The target is a DUF982 domain-containing protein from Mesorhizobium.

Target sequence: MQDAFFAVPIIVETEITGEFRALSSASEAAIFMMERWPESRGPRFQAALQACTGLLSIAEHVENARRAFLTAAKEAGLNVKSVCKGRCSIAPLS

Starting minibinder sequence: NNKEEKKEKLFDKMFKEAKKIVKEIRKEIEKIASSSSSSAERAVKRIIKSIVLALLKEMFSKINNL

Predicted complex (target, then binder):
């Protein structure tokens, strides 16, 4: 199984308040969308899921999947963290 | 439009079914793995990942052929 890694991981809050998950690849994002997404999905959910589920053999497709996920997540009201100067993680740094 | 509504309804139906299938498979495989080693746990995670991706790819293949 080939996985395609994001240049910068997505940090997204789960259904458990205060719990964050780092999604480093398109496959991790797709699984999160299937198992941990809120019931109120939004109109961009399907396209984002398809982007994360496709064969991601080139970097452009991987970054498109990342962008599609972030847009759908914000639309669905999920708390996502952008990249800081340095690494963002579940455990607070700096 | 009627074609987009049909695709959206098919997506909703198939996605709900896929979630149900994965939930049942995870439950059954995790029962087996709970009596096993940590290497079995890693194998279970890989199996679930493969199943999820296969189900989603099949779903989108059918939707795209409408």
């Amino acid at each position: 199984m080939q996985d395609a890694f994001f240049a910068v991981p997505i940090i997204v809050e789960t259904e458990i308040t205060g719990e964050f998950r780092a999604l480093s690849s398109a496959s991790e994002a797709a699984i999160f969308m299937m198992e941990r997404w809120p019931e109120s999905r939004g109109p961009r959910f399907q396209a984002a899921l398809q982007a994360c589920t496709g064969l991601l053999s080139i970097a452009e497709h991987v970054e498109n999947a990342r962008r599609a996920f972030l847009t759908a997540a914000k639309e669905a009201g999920l708390n996502v963290k952008s990249v800081c100067k340095g690494r963002c993680s579940i455990a607070p740094l700096s | 439009n009627n074609k987009e509504e049909k695709k959206e309804k098919l997506f909703d139906k198939m996605f709900k079914e896929a979630k149900k299938i994965v939930k049942e498979i995870r439950k059954e495989i995790e029962k087996i793995a709970s009596s096993s080693s940590s290497s079995a746990e890693r194998a279970v995670k890989r199996i679930i990942k493969s199943i999820v991706l296969a189900l989603l790819k099949e779903m989108f293949s059918k939707i795209n052929n409408l």

All structures and effects described here are a model's predictions, plausible but untested by experiment.

## Candidate 1

Q: What does Ala18Leu + Asn64Asp do to the starting binder?

A: The pair is predicted to be neutral, so the start remains the current lead. On helix 1, Leu18 rests against target Met34, which alanine only grazes. On helix 2, Asp64 forms a hydrogen bond with target Gln50. These new contacts bring no evident net gain.

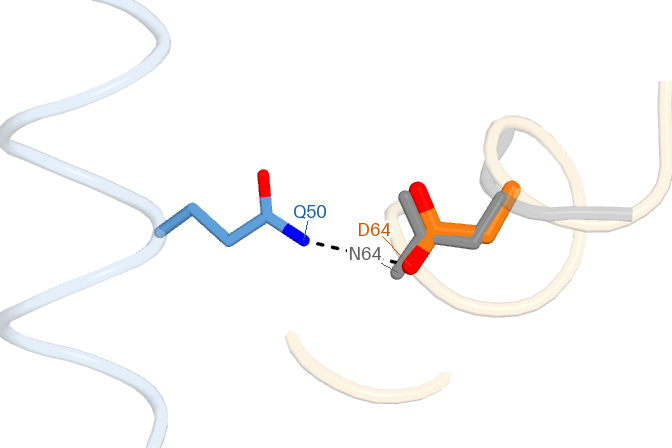
Binder Asn64Asp beside target Gln50, with the old side chain gray, the new one orange and the target blue. Only one of the repeated predictions is pictured each time, with dashes for its possible hydrogen bonds; some don't hold up in repeat predictions, and the text doesn't count them.

## Candidate 2

Q: How does the binder fare with Phe15Tyr + Phe60Leu, one substitution on each helix?

A: Computed binding goes down, and both are dropped. Tyr15 hydrogen-bonds to the backbone of target Met33 and trades target Leu49 for Arg41. Leu60 keeps target Gln50 and Thr53 but loses Leu49. The cost may come from a hydroxyl in largely nonpolar surroundings, a smaller side chain at 60, or both.

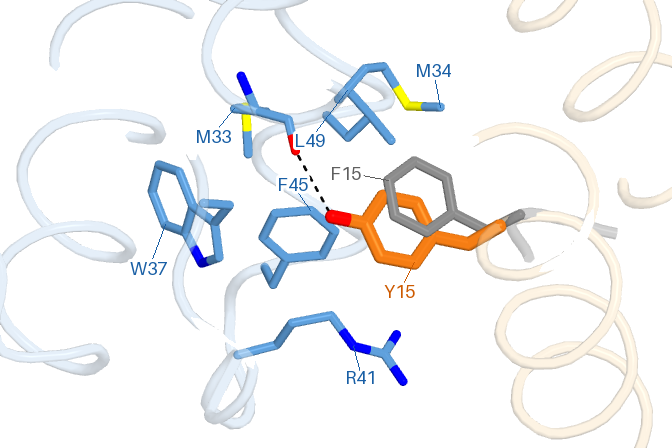
Binder Phe15Tyr among target Met33, Met34, Arg41, Phe45 and Leu49.

## Candidate 3

Q: What follows from Phe15Leu + Ile63Leu?

A: Computed binding holds about level, and the current lead stays. Leu15 retains target Met34 and Phe45 while exchanging Leu49 for Arg41, which suggests that an aliphatic side chain can stand in for this ring. Binder position 63, late in helix 2, only skims target Gln46 either way.

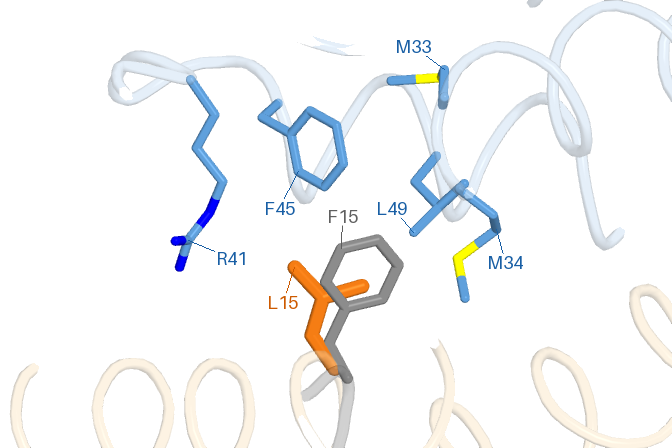
Binder Phe15Leu with target Met34, Arg41, Phe45 and Leu49.

## Candidate 4

Q: What is the effect of Lys57Arg + Phe60Ala on helix 2?

A: This candidate underperforms in silico and is set aside. Ala60 gives up the ring's contacts with target Leu49, Gln50 and Thr53, while Arg57 shifts from target Thr53 to target Met1 and Leu56. Lost aromatic packing is the likelier cause, since candidate 2 also shrinks position 60.

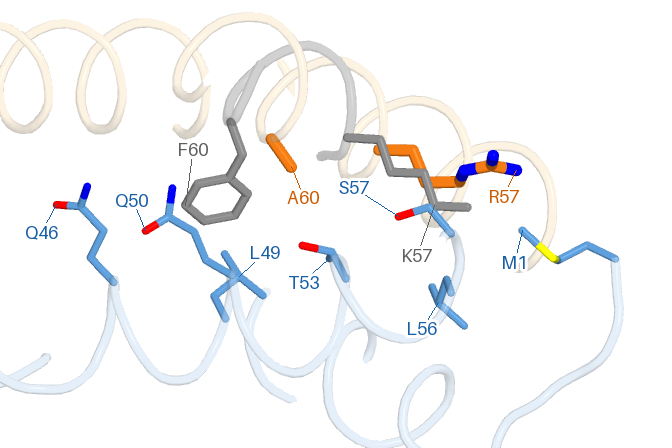
Binder Lys57Arg + Phe60Ala near target Met1, Leu49, Gln50, Thr53 and Leu56.

## Candidate 5

Q: And Ile48Phe + Lys57Glu, on the same helix?

A: Computed binding goes up, making this the current lead. Ile48 hardly reaches target Glu35, whereas Phe48 lies against target Ile31, a nonpolar pairing that may explain the gain. Glu57 largely lets go of target Thr53. Elsewhere, binder Lys49 switches its salt bridge from target Asp3 to Glu28, and binder Lys19 meets target Met34. Neither substitution can take sole credit.

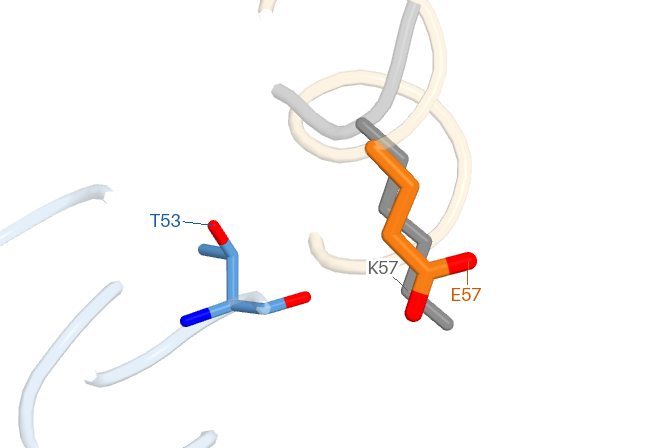
Binder Lys57Glu next to target Thr53.

## Candidate 6

Q: How does Glu8Lys + Lys49Ile compare with the current lead?

A: It performs about equally in silico and is not kept. Position 8, early in helix 1, merely brushes target Gln46 with either charge. Ile49 keeps target Ile31 but loses Ser27 and the Glu28 salt bridge, so that bridge appears dispensable.

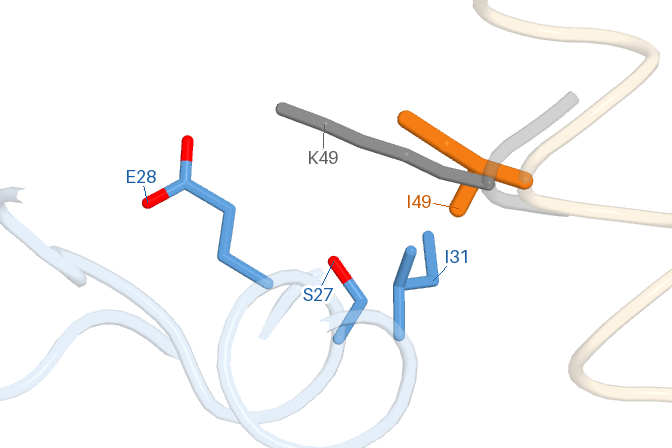
Binder Lys49Ile facing target Ser27, Glu28 and Ile31.

## Candidate 7

Q: What happens with Arg26Lys + Glu57Ser?

A: The predicted effect is neutral, leaving the current lead in place. Lys26, on helix 1, preserves the salt bridge to target Glu35, so either positive side chain seems to serve. Ser57 has only glancing contact with target Met1 and Thr53.

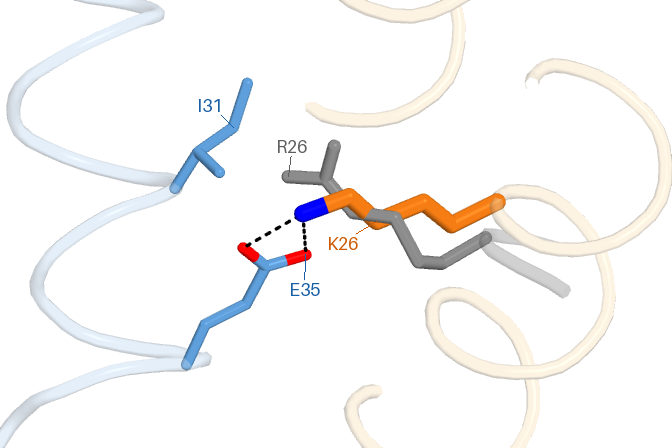
Binder Arg26Lys alongside target Ile31 and Glu35.

## Candidate 8

Q: How does the calculation treat Lys49Phe + Asn64His?

A: It disfavors the pair, which is discarded. Phe49 retains only target Ile31, and His64 loses a faint contact with target Gln50. Ile49 gives up the same Glu28 salt bridge without apparent cost, so the contacts do not readily explain this decline.

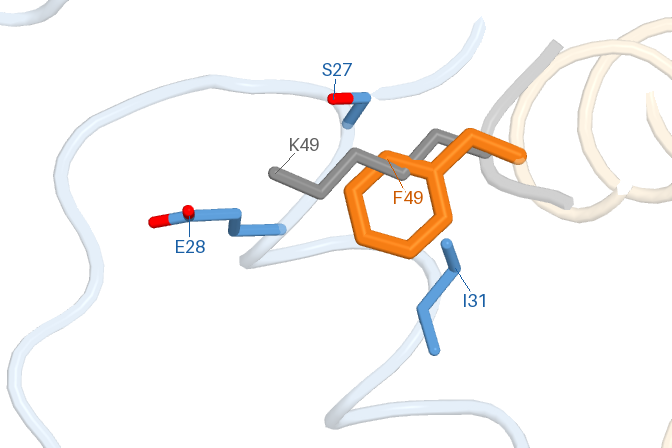
Binder Lys49Phe with target Ser27, Glu28 and Ile31.

## Candidate 9

Q: What comes of changing a ring on each helix, Phe11His + Phe48Tyr?

A: Computed binding falls sharply, and both phenylalanines stay. His11 keeps target Gln46 but loses the hydrophobic Phe45 and Leu49. Tyr48 leaves target Ile31 to hydrogen-bond with Glu35, and binder Lys19 and Val22 lose their packing too. More polar rings seem poorly suited to these surfaces, though their separate costs are unknown.

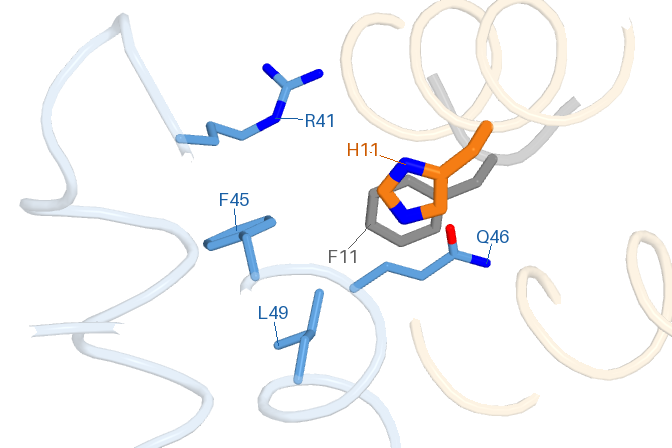
Binder Phe11His among target Arg41, Phe45, Gln46 and Leu49.

## Candidate 10

Q: What does Val52Trp + Met59Ile + Phe60His do along helix 2?

A: It is predicted to be strongly deleterious and is rejected. In the current lead, Val52 sits against target Ile31, Met59 grazes target Leu49, and Phe60 covers target Leu49 and Gln50. The candidate cannot be placed reliably on the target, so crowding by tryptophan or the polarity of histidine are only guesses at the cause.

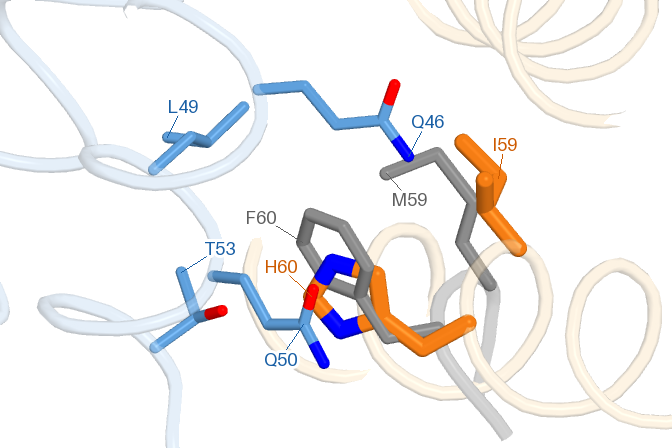
Binder Met59Ile + Phe60His with target Gln46, Leu49, Gln50 and Thr53.

## Candidate 11

Q: How do the helix 2 neighbors Leu56Ala + Glu57Gln fare?

A: They are predicted to stabilize the complex and join the current lead. Ala56 keeps target Thr53 but gives up Met34 and Leu49. Gln57 gains a hydrogen bond to the backbone of target Thr53, and binder Val52 now reaches target Met34. The smaller residue may let the helix settle differently, but the amide's new bond could matter as much.

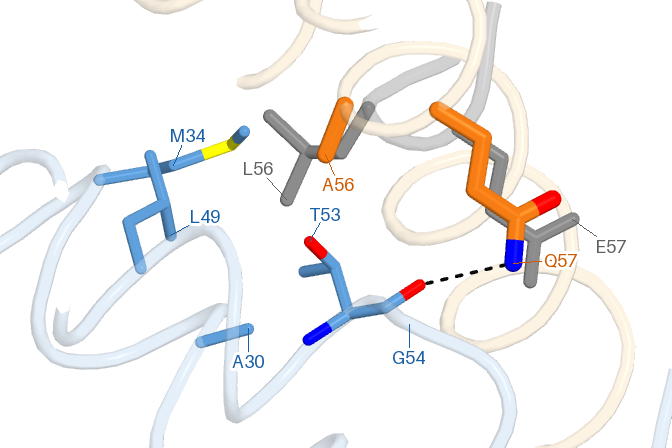
Binder Leu56Ala + Glu57Gln near target Met34, Leu49, Thr53 and Gly54.

## Candidate 12

Q: What results from Ala56Thr + Phe60His?

A: The calculation strongly disfavors it, so the current lead stands. Thr56 adds target Met34 and Leu49, while binder Val52 loses Met34. His60 keeps target Leu49 and Gln50, loses Gln46 and hydrogen-bonds to Thr53. Burying polar groups beside target Leu49 may cost more than that bond repays.

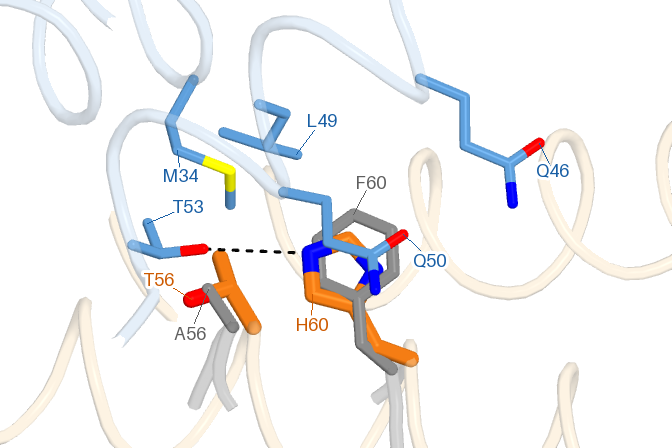
Binder Ala56Thr + Phe60His opposite target Met34, Gln46, Leu49, Gln50 and Thr53.

## Candidate 13

Q: What about Arg26Ala + Asn64Asp?

A: The pair is predicted to destabilize the complex and is dropped. Ala26 cannot form the salt bridge to target Glu35, and binder Val22 also loses Glu35. Asp64 hydrogen-bonds to target Gln50, just as in the neutral candidate 1, which points to the loss of Arg26 as the probable cause.

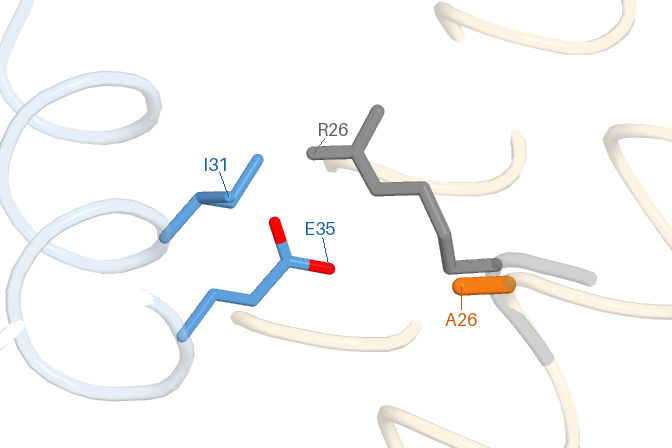
Binder Arg26Ala beside target Ile31 and Glu35.

## Candidate 14

Q: How does Lys7Ile + Leu53Phe + Ile63Met perform?

A: It underperforms in silico by a wide margin and is not retained. Ile7 and Met63, near the binder's ends, only skim target Gln46. On helix 2, Phe53 keeps target Ser27 and Thr53 and adds Ala26. A rigid ring may fit poorly there, but the contacts show no clear reason for so large a drop.

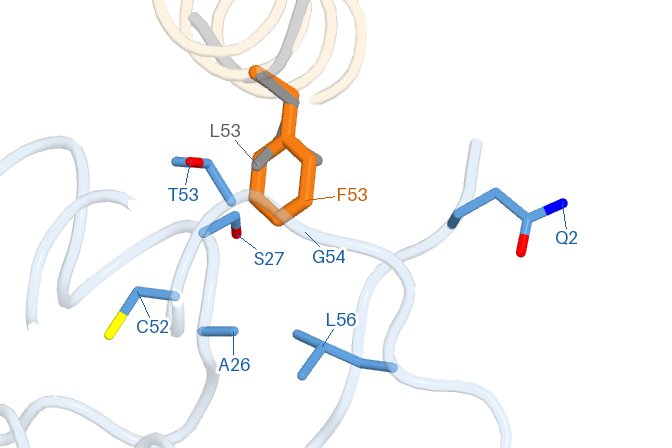
Binder Leu53Phe among target Ala26, Ser27, Cys52 and Thr53.

## Candidate 15

Q: What is predicted for Asp12Glu + Ala18Ile + Leu53Met?

A: The combination is predicted to be beneficial and becomes the current lead. On helix 1, Glu12 preserves the salt bridge to target Arg41, and Ile18 reaches target Met34, which alanine does not. Met53 keeps target Ser27 and Thr53. Added nonpolar packing may help, yet Leu18 meets Met34 without a gain in candidate 1, so glutamate's reach or methionine's flexibility may also contribute.

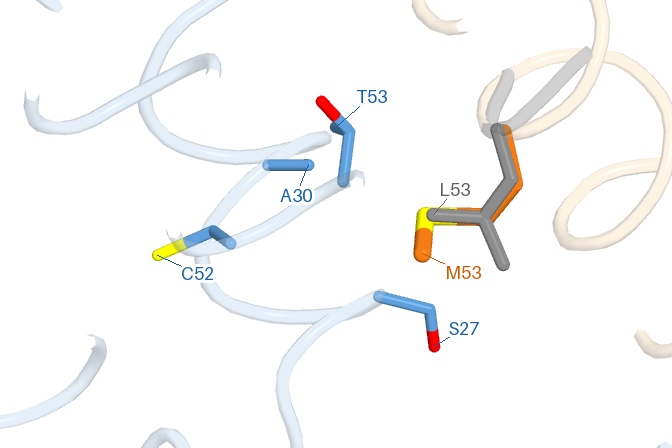
Binder Leu53Met with target Ser27, Ala30, Cys52 and Thr53.

## Candidate 16

Q: What does Phe11His + Ala56Met + Met59Phe bring?

A: Computed binding goes down steeply, and the current lead is unchanged. Neither His11 nor Phe59 holds a lasting target contact. Met56 spreads over target Met34, Leu49 and Thr53, while binder Ile18 and Val52 lose Met34. Phe11His, shared with candidate 9, is the main suspect, though bulk at 56 may add to the cost.

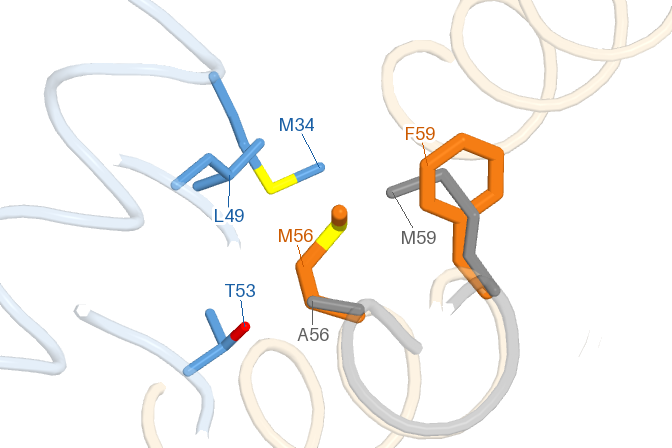
Binder Ala56Met + Met59Phe near target Met34, Leu49 and Thr53.

## The final design

Candidate 15 is the best overall and far outperforms the start in silico. It carries Asp12Glu + Ala18Ile + Ile48Phe + Leu53Met + Leu56Ala + Lys57Gln.

Final sequence: NNKEEKKEKLFEKMFKEIKKIVKEIRKEIEKIASSSSSSAERAVKRIFKSIVMALAQEMFSKINNL

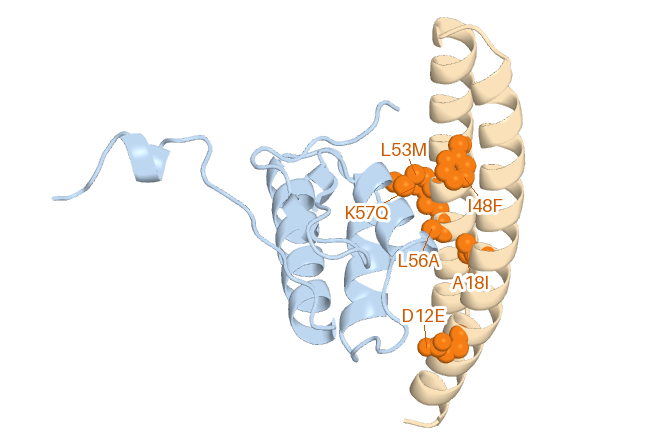
The whole final complex, with the target pale blue, the binder pale orange and side chains that differ from the start as orange spheres.

## What this target wants

The predictions favor a hydrophobic face across both binder helices. Phe11 and Phe60 appear to anchor it on the target stretch from Phe45 to Gln50, although neither is changed alone. Binder Phe48 and Val52 cover target Ile31, while Ile18 and either phenylalanine or leucine at 15 meet target Met34. Around target Thr53, the favored binder combination is a flexible Met53, a small Ala56 and a hydrogen-bonding Gln57.

The favored designs also keep complementary charges: an acidic residue at binder 12 for target Arg41, and arginine or lysine at binder 26 for target Glu35. The salt bridge from binder Lys49 seems optional.

The calculations disfavor candidates with histidine at binder 11 or 60, smaller residues at 60, tyrosine at 15 or 48, alanine at 26, or large aromatics at 49, 52 or 53. Overall, they favor keeping the phenylalanine packing over trading it for an extra hydrogen bond.